Q: An arginine on a target loop forms a salt bridge with this nanobody. What are the two proteins?

A: The target is a DUF4926 domain-containing protein from Cyanophyceae, possibly just one domain of it. Every structure and binding effect described here is computed, not measured.

Q: These are the starting sequences.

Target: MNETIKLLDVVALTEDLPEVNLYRGQVGTIVEILAGGKAFEVEFCDPSGRTYESLGLQPEQFIVLYFAPVSRAYSSFQVNEPR

Nanobody: QVQLVETGGGLVQPGGSLRLSCTASGFTLGDYYNTWYRQAPGKQRELVAVIGAKYGRTNYTDSVRGRFTISRDNTKNMVYLQMNSLKPEDTAVYYCNVGNSESWGQGTQVTVSS

Backbone model:
């Protein structure tokens, strides 16, 4: 999982961080890779896109989210449609 | 409405430099993380650089690291991309963006011709 974490990945917290008023499920974006890939700067944005918090997180504190449909080799195998 | 305008593109020889500018109207760029993307003909738009909103931290895609510098001037509400040591593979239309907005400007063409 760490080798797949990259700039601008969208992530969600998997734990509460009440000292900075962040809670499990809040969504952020990776804007920096720190400590040789062992930590990541995450910016949390409101619905208008404004950043309301930014902090360094370890991979265990978030999960990478995938919004777009996944393009797979299986999908390629299923595309045998006549034209 | 978000309005972004990219300027500063042009034709340049390999090894040359250009400075791109991104201006915004109707909002404050410093409230958002800002990005530069580029798109070469027949290719997908790719990330080039990012600058964070709160701490101004910067990062770059590997192909431009050490050659390009993203910066922001909050007093002018502008974001820049200084491009040094340009290579033919840097030829593309360059776009700025804010917070993964779906609103894109016209972009500015950069052509590095050997």
């Amino acid at each position: 999982m760490n080798e797949t974490i990259k700039l601008l990945d969208v992530v969600a917290l998997t734990e509460d961080l009440p000292e900075v008023n962040l809670y499990r499920g809040q969504v952020g974006t990776i804007v920096e890779i720190l400590a040789g890939g062992k930590a990541f700067e995450v910016e949390f944005c409101d619905p208008s896109g404004r950043t309301y918090e930014s902090l360094g997180l370890q991979p265990e504190q978030f999960i990478v989210l995938y919004f777009a449909p996944v393009s797979r080799a299986y999908s390629s195998f299923q595309v045998n449609e006549p034209r | 409405q978000v309005q972004l305008v990219e300027t500063g593109g042009g034709l340049v020889q390999p090894g040359g430099s250009l400075r791109l500018s991104c201006t915004a109207s109707g909002f404050t760029l410093g409230d958002y993380y800002n990005t530069w993307y580029r798109q070469a003909p027949g290719k997908q738009r790719e990330l080039v650089a990012v600058i964070g909103a709160k701490y101004g931290r910067t990062n770059y895609t590997d192909s431009v690291r050490g050659r390009f510098t993203i910066s922001r001037d909050n007093t002018k509400n502008m974001v820049y991309l200084q491009m040094n040591s340009l290579k033919p593979e840097d030829t593309a239309v360059y776009y700025c963006n804010v917070g993964n907005s779906e609103s894109w400007g016209q972009g500015t063409q950069v052509t590095v011709s050997s």

Where do they meet?

A: The nanobody's CDR1 and CDR2 loops and framework Leu47 cover several target strands and adjoining loops, including that arginine, target Arg50. Numbering is sequential along each chain, and substitutions are always in the nanobody.

Q: What does the first round, p.Ala53Asn/p.Asn59Phe in CDR2, do?

A: It gives a poorer predicted binder, with no reliable pose. Originally, Ala53 touches target Thr51 and makes a backbone hydrogen bond to target Glu43, while Asn59 meets target Leu7 and hydrogen-bonds to target Glu32. Either larger replacement could be responsible.

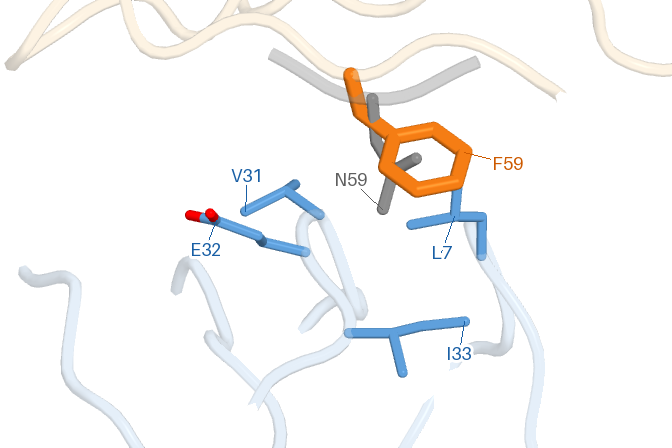
p.Asn59Phe near target Leu7 and Glu32, with the old side chain gray, the new one orange and target residues blue. Dashes in these pictures mark polar contacts in a single prediction; the text counts only contacts that most of the models share.

Q: And p.Tyr32Phe, in CDR1?

A: It is predicted to be neutral. Both rings lie against target Gly49 and Arg50, so the hydroxyl seems dispensable.

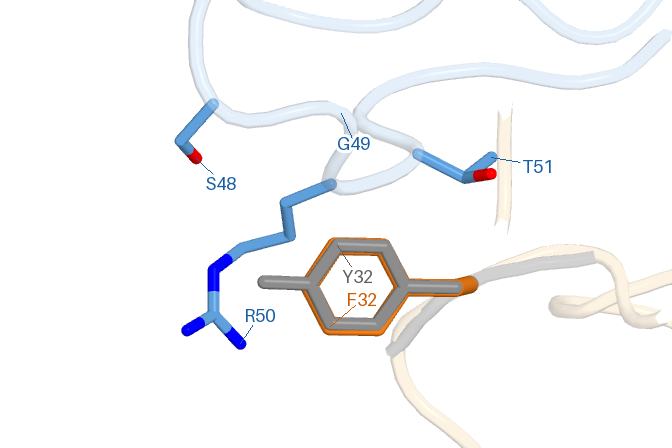
p.Tyr32Phe beside target Gly49 and Arg50.

Q: What about p.Tyr32Glu?

A: This variant is predicted to bind worse, and its placement is uncertain. Glutamate could in principle pair with target Arg50, but apparently cannot replace a flat ring against that loop.

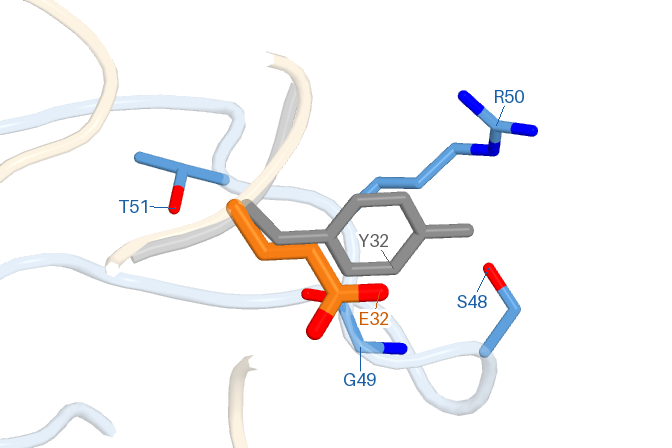
p.Tyr32Glu beside target Gly49 and Arg50.

Q: How does p.Lys54Met/p.Asn59Ser, in CDR2, fare?

A: It is a far better predicted binder and becomes the working design. Met54 gives up lysine's salt bridge with target Glu53, but lies along target Tyr52, Glu53 and Ser54 and makes a backbone hydrogen bond to target Glu43. Ser59 keeps target Leu7 and hydrogen-bonds to the backbone of target Val31 instead of to target Glu32. Binder Val50 loses target Leu7. A closer fit against the strands may explain the gain, though neither substitution can be credited alone.

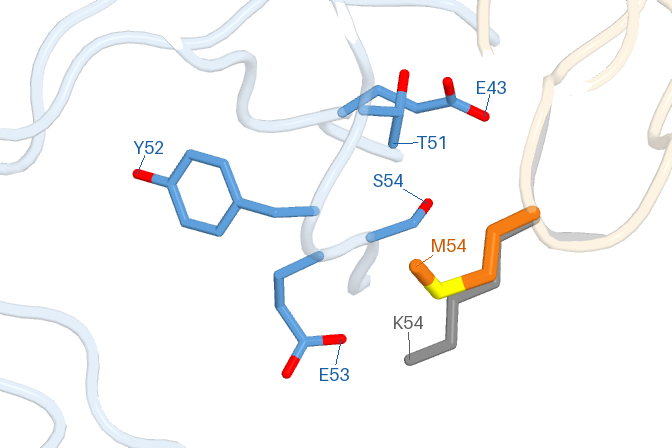
p.Lys54Met with target Glu43, Tyr52, Glu53 and Ser54.

Q: What about neighbouring p.Tyr55Lys?

A: Predicted binding is essentially unchanged. Lysine trades contact with target Ser54 for a salt bridge with target Glu41. Binder Met54 gains target Thr51 but loses target Tyr52 and its bond to target Glu43, perhaps cancelling any benefit.

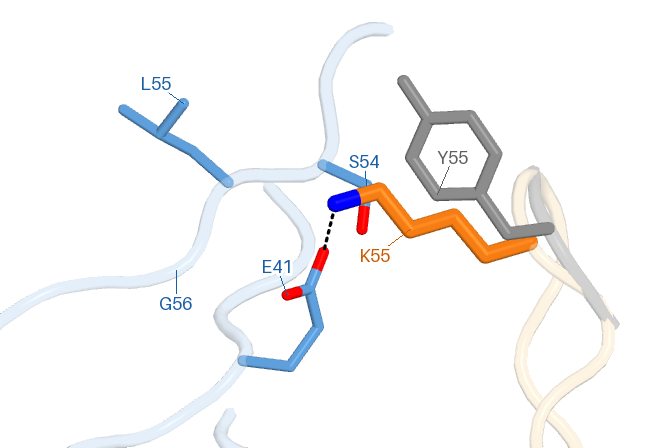
p.Tyr55Lys near target Glu41 and Ser54.

Q: And p.Asp31Thr/p.Ser59Tyr, spanning both loops?

A: The pair is predicted to be strongly deleterious, and no dependable complex emerges. Asp31 supplies the salt bridge to target Arg50 and a backbone-to-backbone hydrogen bond with target Thr51. Threonine lacks the charge, and tyrosine may crowd serine's place beside target Val31.

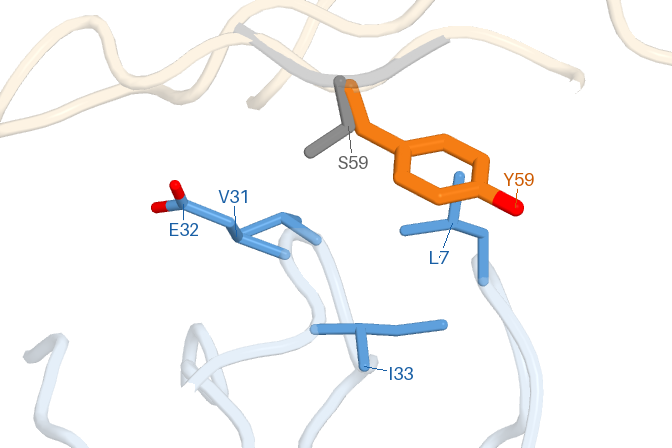
p.Ser59Tyr, laid onto the earlier pose, near target Leu7 and Val31.

Q: What happens with p.Met54Tyr?

A: It is predicted to bind about as well. Tyrosine keeps methionine's contacts and adds target Thr51, suggesting room for either large, uncharged side chain. Met54 stays.

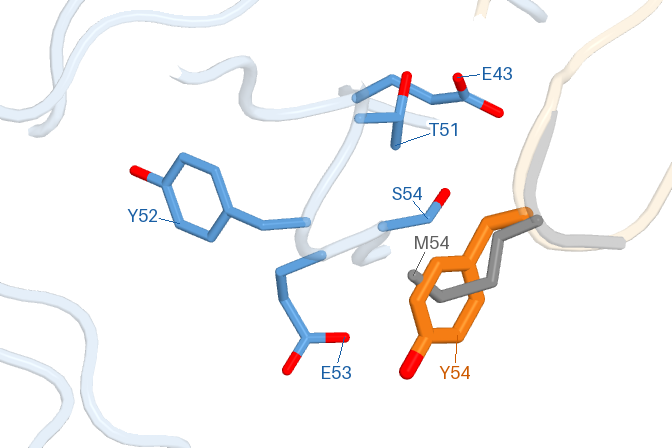
p.Met54Tyr along target Thr51, Tyr52, Glu53 and Ser54.

Q: And p.Thr35Tyr, in CDR1?

A: This is a much poorer predicted binder, without a credible pose. Thr35 rests against target Leu8, where a large ring probably cannot fit.

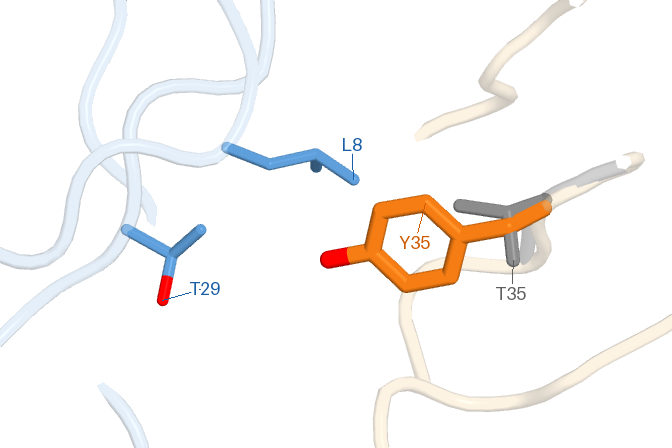
p.Thr35Tyr, laid onto the earlier pose, near target Leu8 and Thr29.

Q: What comes of p.Tyr33His/p.Met54Gln?

A: It is predicted to bind worse. Tyr33, in CDR1, covers target Leu8, Thr29, Val31 and Cys45; histidine retains only Thr29 and Val31 of these. Gln54 holds no lasting contact, and binder Tyr55 leaves target Ser54. Binder Tyr37 reaches target Leu8 and CDR3 Asn100 hydrogen-bonds to target Thr29, but these gains apparently cannot offset the lost packing.

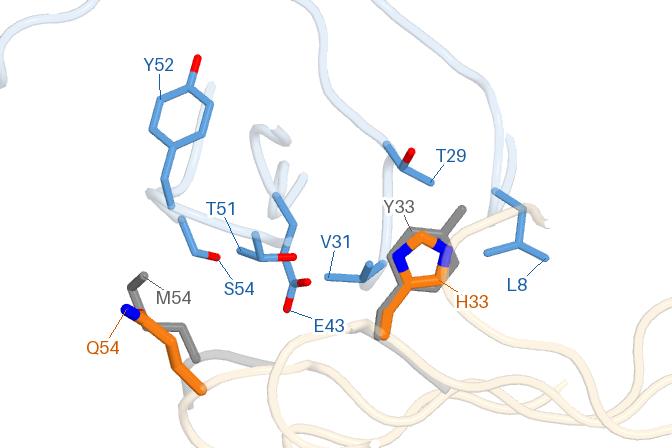
p.Tyr33His/p.Met54Gln with target Leu8, Val31, Tyr52 and Ser54.

Q: What about p.Ala53Glu?

A: The predicted effect is severely deleterious, leaving the pose unresolved. Alanine's backbone bonds to target Glu43, so a longer, acidic side chain here probably brings both crowding and repulsion.

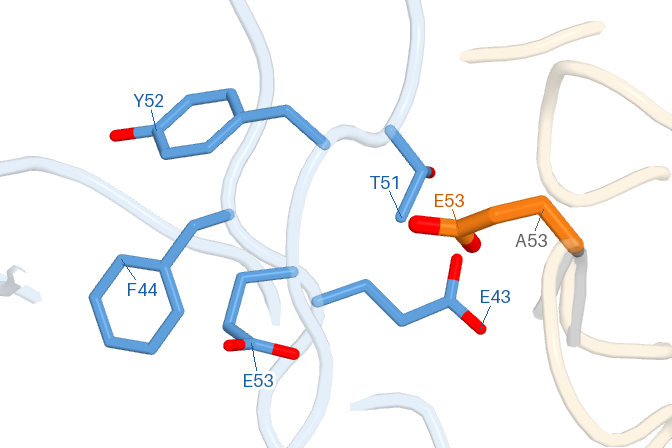
p.Ala53Glu, laid onto the earlier pose, near target Glu43 and Thr51.

Q: And p.Asp31Glu/p.Ala53Pro?

A: That design is predicted to bind far worse and has no trustworthy placement. Glutamate keeps the charge facing target Arg50 but changes its reach. Proline lacks the backbone NH that probably bonds to target Glu43. Either could matter.

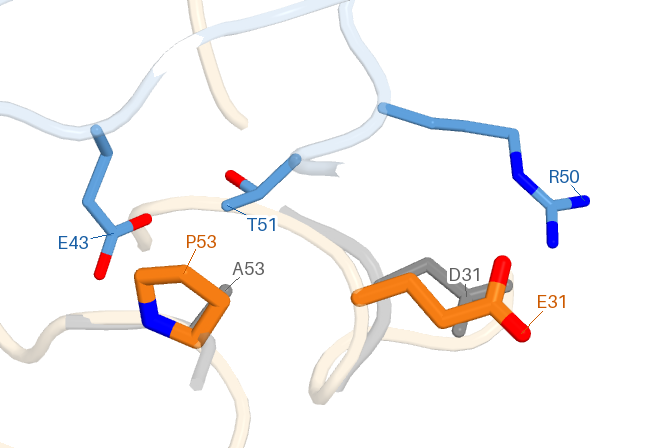
p.Asp31Glu/p.Ala53Pro, laid onto the earlier pose, with target Glu43, Arg50 and Thr51.

Q: How does p.Ala53Val/p.Ser59Lys compare?

A: It is a far poorer predicted binder, with an uncertain binding mode. Both substitutions enlarge small residues that sit near target Glu43 and Val31, respectively, so crowding is plausible at either.

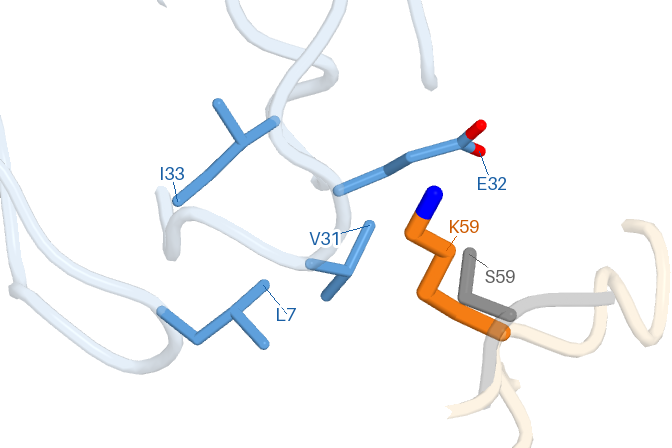
p.Ser59Lys near target Leu7, Val31 and Glu32.

Q: What does p.Gly52His do in CDR2?

A: It is predicted to be deleterious. Glycine only grazes target Glu43, whereas histidine touches target Val31, Glu32 and Glu41, hydrogen-bonding to the first two. Binder Tyr37 also gains target Leu8. However, Met54 loses target Glu43 and Tyr52, and Tyr55 loses target Ser54, so the ring may displace its own loop.

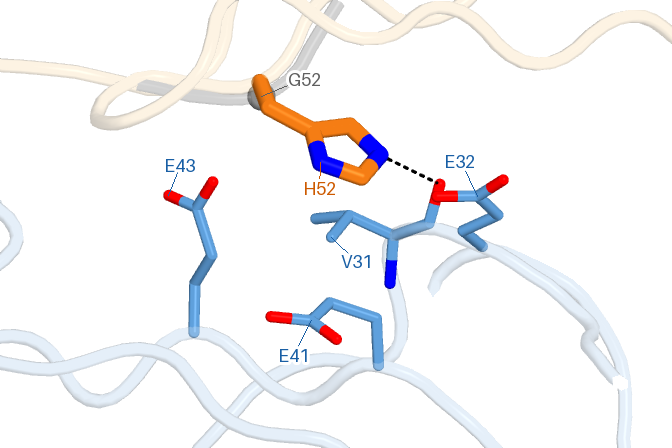
p.Gly52His among target Val31, Glu32, Glu41 and Glu43.

Q: And p.Tyr33Phe?

A: This one is predicted to bind better and joins the working design. Phenylalanine keeps target Leu8, Thr29, Val31 and Cys45 and adds target Glu43. Binder Tyr37 meets target Leu8, and Asn100 hydrogen-bonds to target Thr29. The largely nonpolar patch seems to prefer a ring without a hydroxyl.

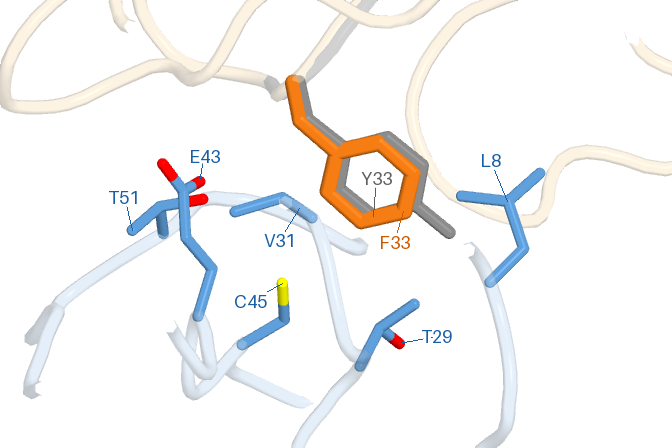
p.Tyr33Phe with target Leu8, Thr29, Val31, Glu43 and Cys45.

Q: What about p.Thr35His/p.Ser59Ile?

A: Much worse binding is predicted, with no convincing pose. Histidine adds bulk where threonine meets target Leu8, and isoleucine removes the hydroxyl that probably bonds to target Val31. Their effects cannot be separated.

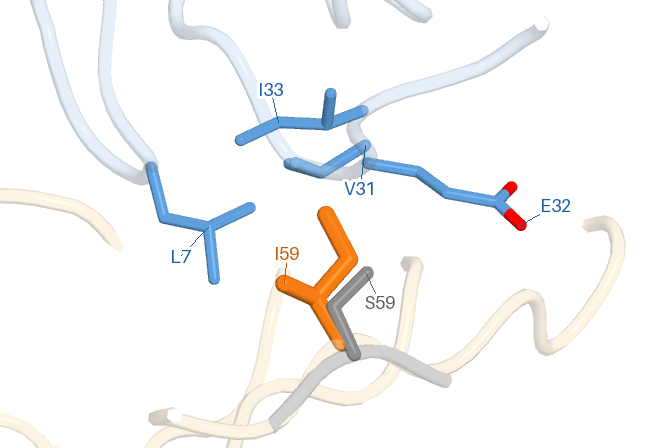
p.Ser59Ile, laid onto the earlier pose, near target Leu7 and Val31.

Q: And p.Tyr32Lys/p.Val50Glu?

A: Together they are predicted to be strongly deleterious, and the complex is poorly defined. Lysine replaces the ring beside target Arg50 with a like charge. Glutamate puts a charge where CDR2 Val50 touches nonpolar target Leu8 and Val31. Both could be costly.

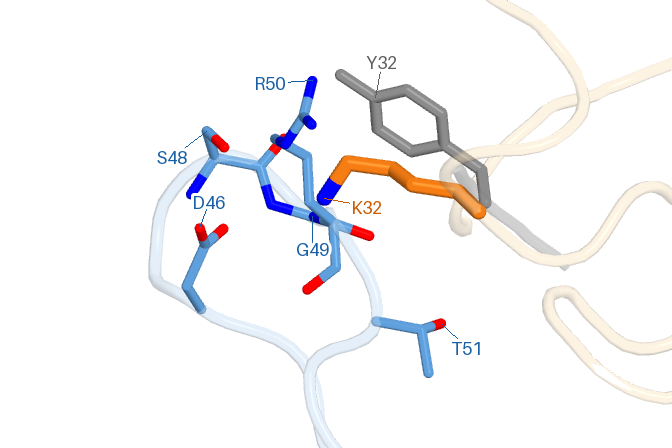
p.Tyr32Lys, laid onto the earlier pose, beside target Gly49 and Arg50.

Q: What does p.Gly52Gln do?

A: It is predicted to be beneficial and is carried forward. Unlike glycine, glutamine reaches target Val31 and hydrogen-bonds to target Glu32, although binder Tyr37 loses target Leu8. Its flexibility may let it fill the space with less disturbance than histidine's ring.

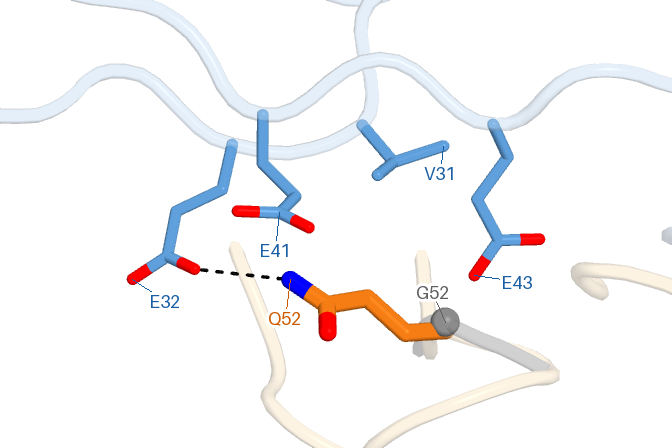
p.Gly52Gln near target Val31 and Glu32.

Q: And p.Tyr32Phe in this working design?

A: It is again predicted to be neutral, keeping the contacts with target Gly49 and Arg50. Tyr32 stays.

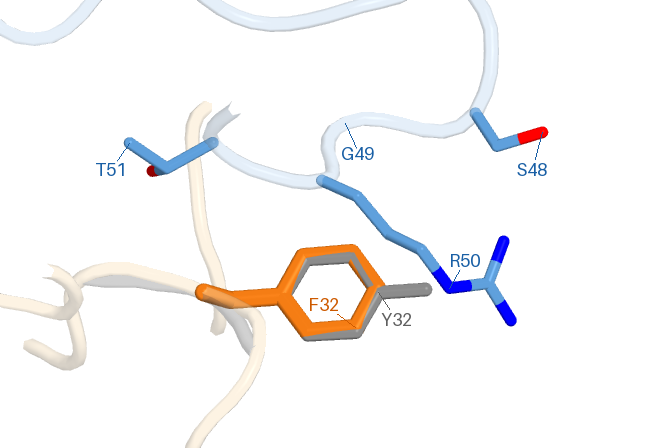
p.Tyr32Phe next to target Gly49 and Arg50.

Q: Which design is best overall?

A: The one carrying p.Tyr33Phe/p.Gly52Gln/p.Lys54Met/p.Asn59Ser. It is a far better predicted binder than the starting nanobody, with a confidently modelled interface.

Final sequence: QVQLVETGGGLVQPGGSLRLSCTASGFTLGDYFNTWYRQAPGKQRELVAVIQAMYGRTSYTDSVRGRFTISRDNTKNMVYLQMNSLKPEDTAVYYCNVGNSESWGQGTQVTVSS

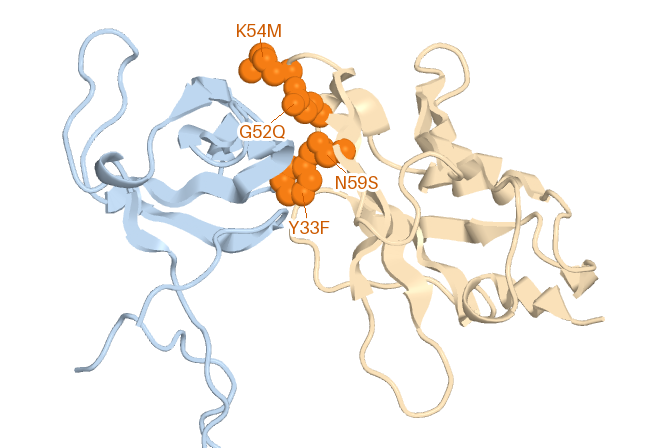
The final complex, target pale blue and binder pale orange, with side chains that differ from the start as orange spheres.

Q: What does this target want from a binder?

A: The predictions favor nonpolar cover for target Leu7, Leu8 and Val31, provided by binder Phe33, Leu47 and Val50, with compact Thr35 alongside. At the target's Arg50 loop, they favor an aromatic ring at binder position 32 and retaining Asp31, although that aspartate is only ever replaced in pairs.

Along the target's strands, they favor flexible, polar Gln52, small Ala53 and Ser59, and methionine or tyrosine at binder position 54. Binder Arg57 pairs with target Glu32 and Glu41 in the final model, while position 55 accepts tyrosine or lysine.

They disfavor glutamate at binder positions 32 and 53, tyrosine at 35 and histidine at 52. Bulk at 59 also looks risky, though the evidence comes from paired substitutions. An extra salt bridge or hydrogen bond is not expected to help if neighbouring residues lose their fit.